The binder covered a largely hydrophobic surface of ICEBs1 excisionase, from Bacillota, formed by helices and an adjoining loop. All structures and binding effects described here were computed, and none was measured.

Target sequence: MSNQSIYITAPELAQVMGVSNGHAYKLIRAMNTELKKQGYLTIAGKLPRAYLEKCLYGFSLKAEGGAE

Starting minibinder, the first incumbent: SLISILQSTKFLRPLIKATMRRMGLPPKSRVVKILIRVLKRVVRRALSDGKLTENNVSEMIPHLIRVIRRFAPILVEVFAGEEEAEEEEDDQ

Folding the sequences together gives this model.
């Protein structure tokens, strides 16, 4: 069984953001609408994992150049 | 510690509200609460991944603002009309 997919489902997003599955579906729809406007390929009811990870967890030490 | 401050509601709530106000978005209670939870998770993930340390904690602030700017409009739209009455409760 694959432990990660290219896409995030509503239940997974609900857990990430602390909202209901129904609200997670609405969030995915809204985010995919924005992605479509930018020319990205989207799948109904699913959000690209790389997109969400970049949005939430894209904090990078390389942006600081190792600061020390 | 500075990292514990980044995870505190006392710090995150004003950060969220100020950012939303600058964007012209209503800082509705439900949306602010969700964003607090989301930002706490963002900080915890950065710690778990080894990306956030005491040496770069100040760089997390711009990132948190970016997350707020990305998700606040969407959350306001999704929760429009749902939980507004809870915080703005009026006895009619």
């Amino acid at each position: 069984m694959s432990n990660q997919s290219i896409y995030i489902t509503a239940p997974e997003l609900a857990q990430v953001m602390g909202v209901s599955n129904g609200h997670a579906y609405k969030l995915i729809r809204a985010m995919n609408t924005e992605l479509k406007k930018q020319g990205y390929l989207t799948i109904a009811g699913k959000l690209p994992r790389a997109y969400l990870e970049k949005c939430l967890y894209g904090f990078s030490l390389k942006a600081e150049g190792g600061a020390e | 510690s500075l990292i514990s401050i980044l995870q505190s509601t006392k710090f995150l709530r004003p950060l969220i509200k100020a950012t939303m106000r600058r964007m012209g978005l209503p800082p509705k209670s439900r949306v602010v609460k969700i964003l607090i939870r989301v930002l706490k998770r963002v900080v915890r993930r950065a710690l778990s991944d080894g990306k956030l340390t005491e040496n770069n904690v100040s760089e997390m602030i711009p990132h948190l603002i970016r997350v707020i700017r990305r998700f606040a409009p969407i959350l306001v739209e999704v929760f429009a009309g749902e939980e507004e009455a809870e915080e703005e409760e009026d006895d009619q």

The binder's third helix lay across target Val16 to Val19, Leu56 and Tyr57. Its fourth ran from target Phe59 to His23, setting binder Phe71 among target Met17, Met31, Leu52, Cys55 and Leu56. Below, residues belong to the binder unless marked as the target's.

## Trial 1

There was reason to expect that histidine in place of Arg30, glutamine of Glu59, phenylalanine of Met60 and isoleucine of His63 made binding far weaker. Positions 59, 60 and 63 all lost target Phe59, and isoleucine could not reproduce histidine's hydrogen bond to the target Leu56 backbone.

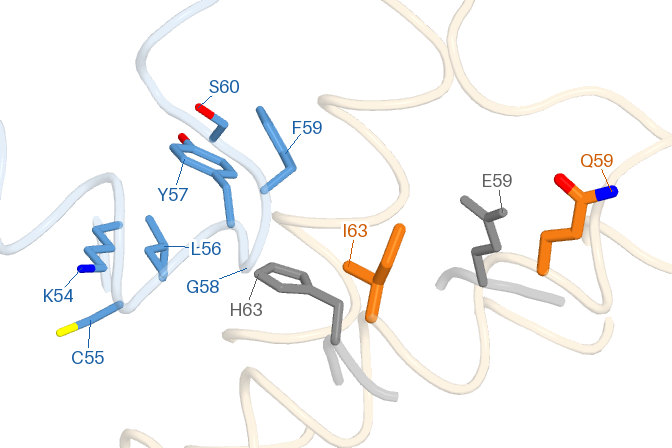
Isoleucine in place of His63 and glutamine of Glu59 (old gray, new orange), with target Leu56 and Phe59 (blue). Dashes in these pictures mark polar contacts in a single prediction; only those that persist from model to model count as bonds in the text.

## Trial 2

The variant with phenylalanine in place of Val42, valine of Lys51 and glutamine of Glu82 was predicted to underperform the incumbent badly. No reliable pose emerged. Val42 had rested against target Leu56 and Tyr57, where a ring may not fit.

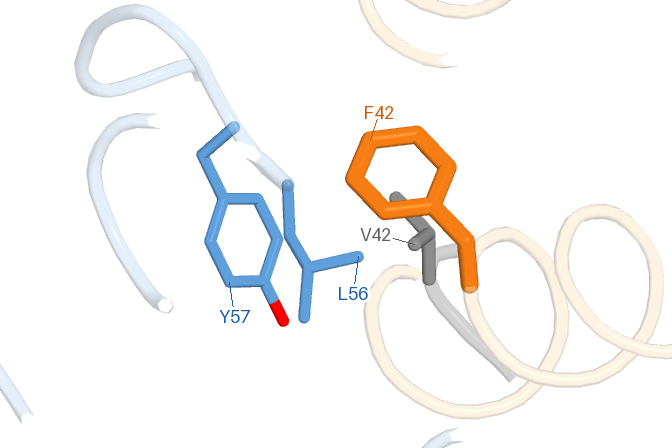
Phenylalanine in place of Val42, with target Leu56 and Tyr57.

## Trial 3

A variant with methionine in place of Leu52, arginine of Asn56, valine of Leu75 and alanine of Val78 was predicted to bind much worse. Loop positions 52 and 56 released target Phe59, while the shorter Val75 kept target Leu27 but lost target Met17.

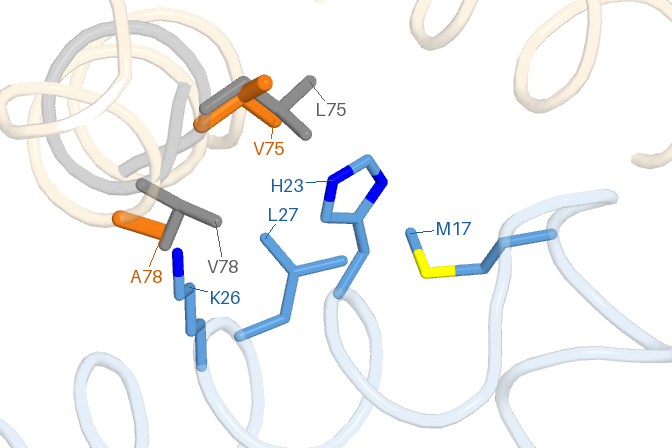
Alanine in place of Val78 and valine of Leu75, with target Met17 and Leu27.

## Trial 4

With methionine in place of Ala46, tryptophan of both His63 and Val78, and isoleucine of Arg70, the modelled grip was far worse. The binder could not be placed reliably, perhaps because the tryptophans crowded the fourth helix's binding face.

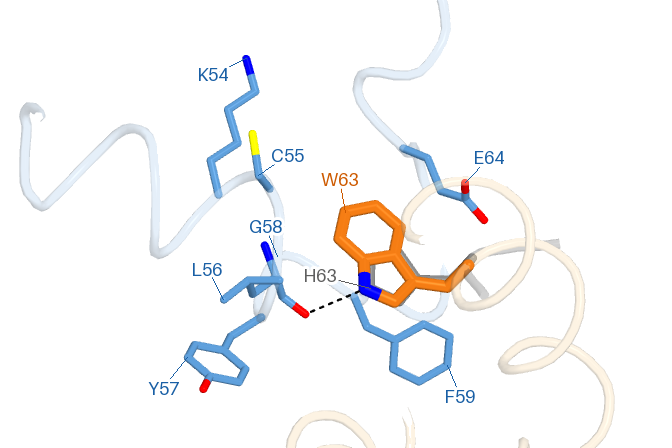
Tryptophan in place of His63, with target Leu56 and Phe59.

## Trial 5

Glutamine in place of Arg41, glycine of Glu59 and valine of Ile61 were expected to make binding neither stronger nor weaker. Position 41 traded its hydrogen bond to target Tyr57 for one to the target Val16 backbone, possibly an even exchange. Gly59 only grazed target Phe59.

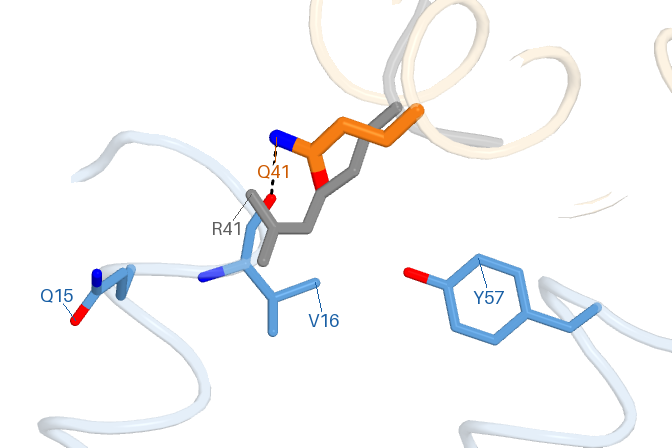
Glutamine in place of Arg41, with target Val16 and Tyr57.

## Trial 6

With lysine in place of Arg45, serine of Asn56 and phenylalanine of Met60, predicted binding paralleled the incumbent's. Lys45 still lay against target Tyr57, and Phe60 against target Phe59. Ser56 gave up most of asparagine's contact with the target loop, apparently a tolerable loss.

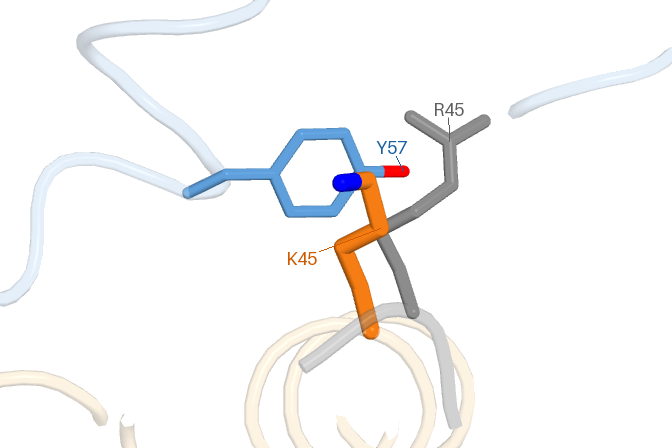
Lysine in place of Arg45, with target Tyr57.

## Trial 7

The variant with methionine in place of Arg41 and Leu75, and leucine of Arg45 and Asn56, was computed to bind far worse. Met41 could not hydrogen-bond to target Tyr57, Leu56 left target Phe59 and Leu61, and Met75 scarcely reached target Met17 and Leu27. These scattered losses may have added up.

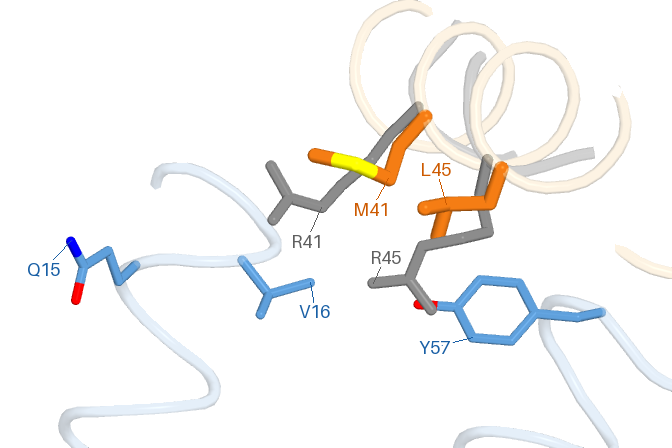
Methionine in place of Arg41 and leucine of Arg45, with target Val16 and Tyr57.

## Trial 8

With phenylalanine in place of Val38, leucine of Arg41, and isoleucine of Ala46 and Phe71, the binder was predicted to grip worse. Of the hydrophobic cluster around Phe71, Ile71 retained only target Leu56, and hydrogen bonds to target Tyr51 and Tyr57 disappeared. Added packing at positions 38 and 46 seemingly did not compensate.

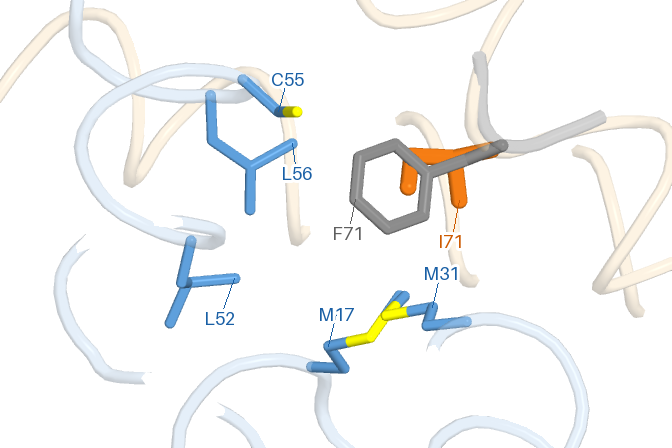
Isoleucine in place of Phe71, with target Met31, Leu52 and Leu56.

## Trial 9

There was reason to expect that leucine in place of Arg37, valine of Arg45 and tyrosine of Val67 weakened binding greatly. No dependable complex was obtained. Leucine cannot supply arginine's hydrogen bond to the target Gly18 backbone, and tyrosine may have crowded target Leu56.

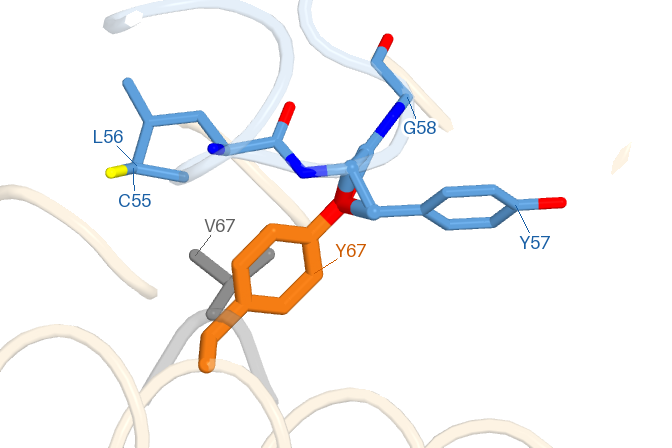
Tyrosine in place of Val67, with target Cys55 and Leu56.

## Trial 10

With alanine in place of Glu59, tyrosine of His63 and glutamine of Glu82, computed binding fell short of the incumbent's. Tyr63 added backbone hydrogen bonds to target Cys55 and Gly58. However, Val67 lost target Leu56 and neutral Gln82 lost the salt bridge to target Lys26, which may have outweighed that gain.

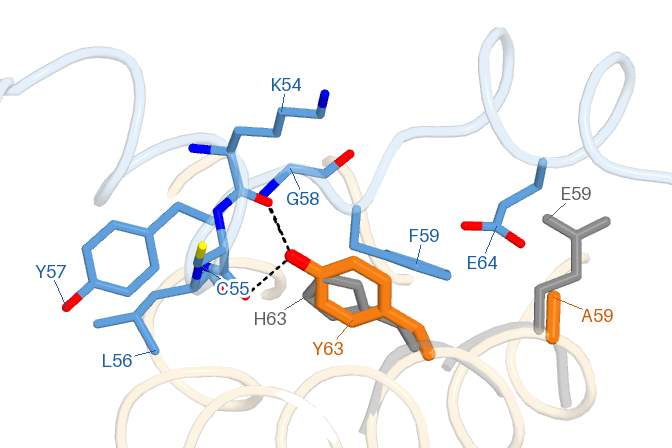
Tyrosine in place of His63 and alanine of Glu59, with target Cys55 to Phe59.

## Trial 11

The variant with proline in place of Leu2, isoleucine of Arg70 and aspartate of Glu86 was predicted to bind about as well. Only position 70 steadily touched the target, shifting from target Tyr51 to Cys55, so its hydrogen bond appeared dispensable.

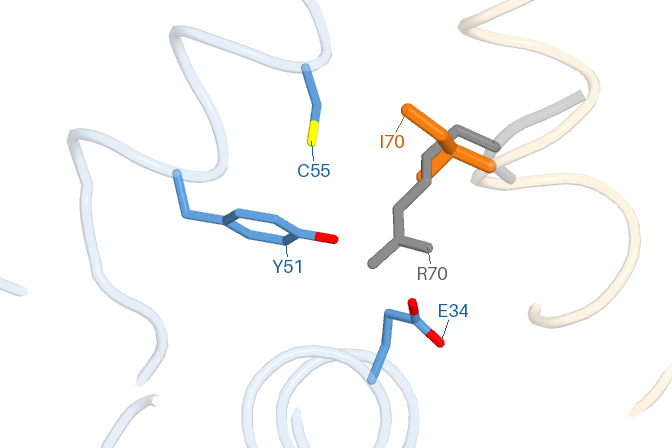
Isoleucine in place of Arg70, with target Tyr51 and Cys55.

## Trial 12

With valine in place of Ile34, tryptophan of Val38 and Lys51, and phenylalanine of Leu52, the modelled grip was about the same. Trp38 reached target Leu27 and hydrogen-bonded to the target Met17 backbone, suggesting room for bulk there, while Phe52 lost target Phe59.

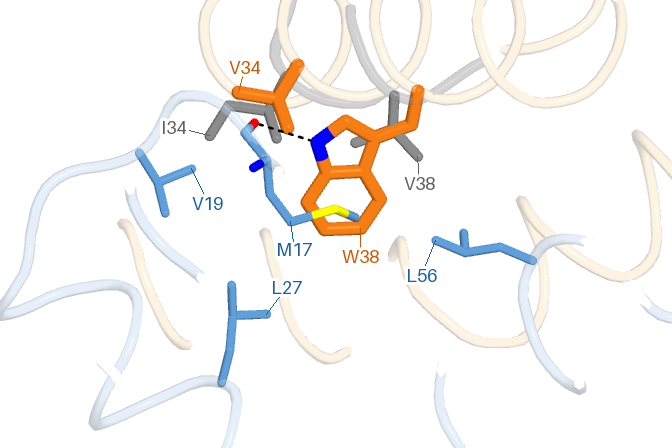
Tryptophan in place of Val38 and valine of Ile34, with target Met17, Val19 and Leu27.

## Trial 13

Arginine in place of Lys33, leucine of Val38, glycine of Lys51 and lysine of Arg70 were expected to make binding stronger. The longer Leu38 spanned target Met17 and Leu56. Lys70 kept the hydrogen bond to target Tyr51 and met target Cys55, though that contact also appeared in poorer variants. No mutation was isolated, and all four entered the new incumbent.

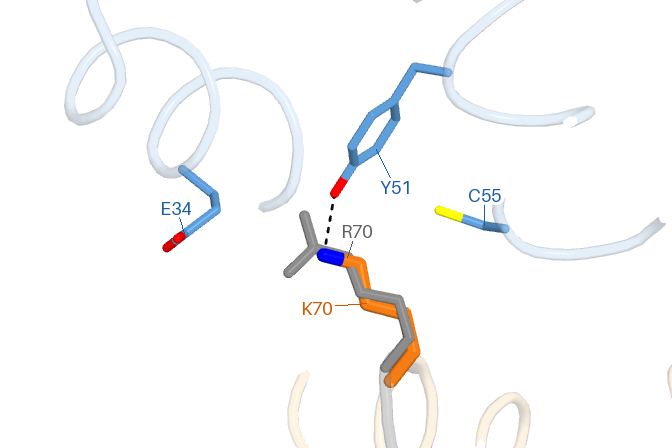
Lysine in place of Arg70, with target Tyr51 and Cys55.

## Trial 14

The variant with methionine in place of Arg45, serine of His63, glutamine of Lys70 and lysine of Leu75 was predicted to trail the incumbent by a wide margin. Its pose was uncertain. Lys75 would have brought charge to the nonpolar target Met17 and Leu27, and Ser63 may have been too short to reach the target backbone.

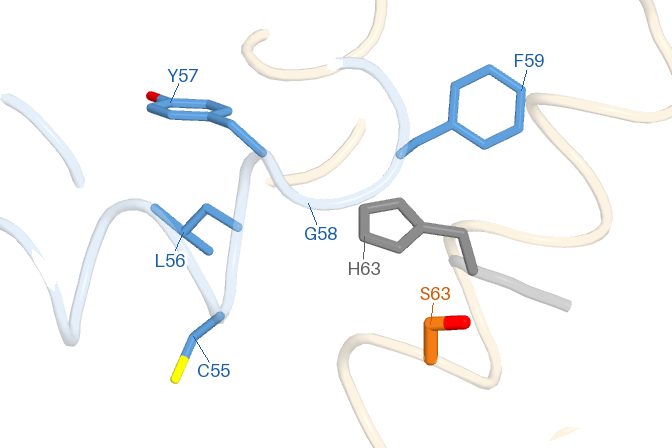
Serine in place of His63, overlaid on the incumbent's pose, with target Leu56 and Phe59.

## Trial 15

A variant with isoleucine in place of Arg45, aspartate of Asn56 and Glu82, and histidine of Leu75 was computed to bind much worse. Without a trustworthy pose the cause stayed open, although position 75 had again become polar beside a hydrophobic patch.

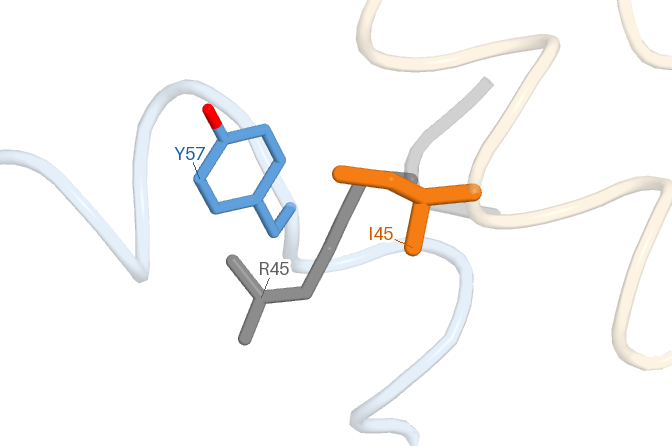
Isoleucine in place of Arg45, overlaid on the incumbent's pose, with target Tyr57.

## Trial 16

With isoleucine in place of Val43 and Glu59, and leucine of Phe71, the binder was predicted to grip about the same. Leu71 merely brushed target Met31 and Leu56, while position 59 moved from target Phe59 to Leu61. That new packing might have offset the ring's loss, but the contacts did not settle it.

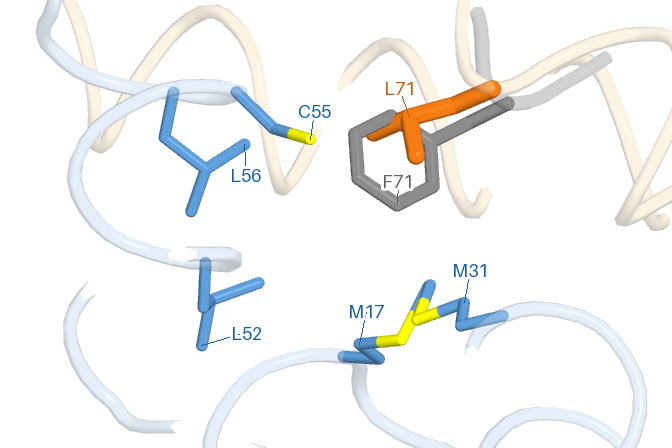
Leucine in place of Phe71, with target Met31 and Leu56.

## Trial 17

There was reason to expect that serine in place of Pro14, isoleucine of Glu59 and asparagine of Pro62 strengthened binding. Ile59 met the nonpolar target Leu61 and Ala67, this time with Phe71 intact, and Arg37 gained a hydrogen bond to the target Val16 backbone. Ser14 and Asn62 made no lasting target contact, but removing prolines may have steadied their helices. All three mutations were kept.

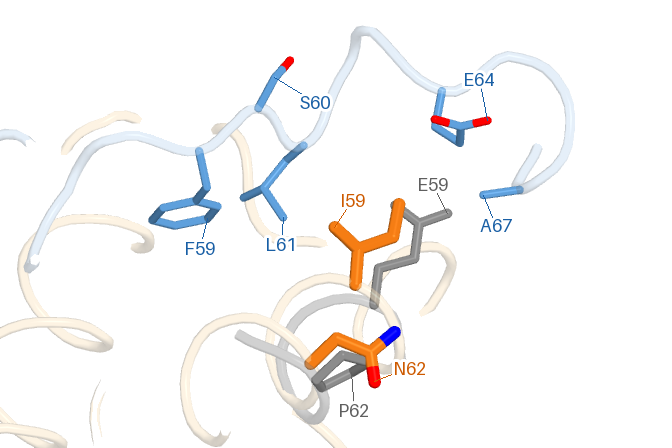
Isoleucine in place of Glu59 and asparagine of Pro62, with target Leu61 and Ala67.

## The final design and the target's preferences

The best design by prediction combined the mutations of trials 13 and 17: SLISILQSTKFLRSLIKATMRRMGLPPKSRVVRILIRLLKRVVRRALSDGGLTENNVSIMINHLIRVIRKFAPILVEVFAGEEEAEEEEDDQ

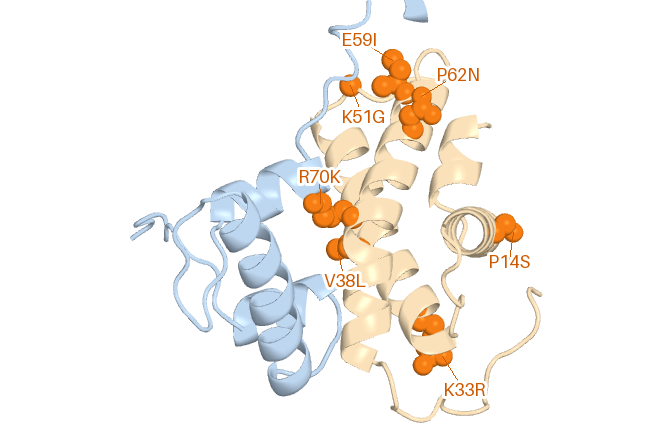
The final complex, with the target pale blue, the binder pale orange and side chains changed from the start as orange spheres.

The predictions favored a hydrophobic center on the binder: Leu38 and Leu75 on target Met17, Val42 on target Leu56 and Tyr57, and Phe71 among target Met31, Leu52, Cys55 and Leu56. Nonpolar Ile59 and Met60 covered the target loop around Leu61. Around this center they favored hydrogen-bonding side chains, with Arg37 and His63 engaging the target backbone and Glu82 engaging target His23, while Arg45 paired with target Glu53. Positions 38 and 70 accepted varied side chains.

Because mutations always came in groups, the cautions are inferences. The predictions argued against aromatic bulk at positions 42 and 67, and for retaining His63, Leu75 and Glu82, since every variant that replaced any of these three was predicted to bind worse.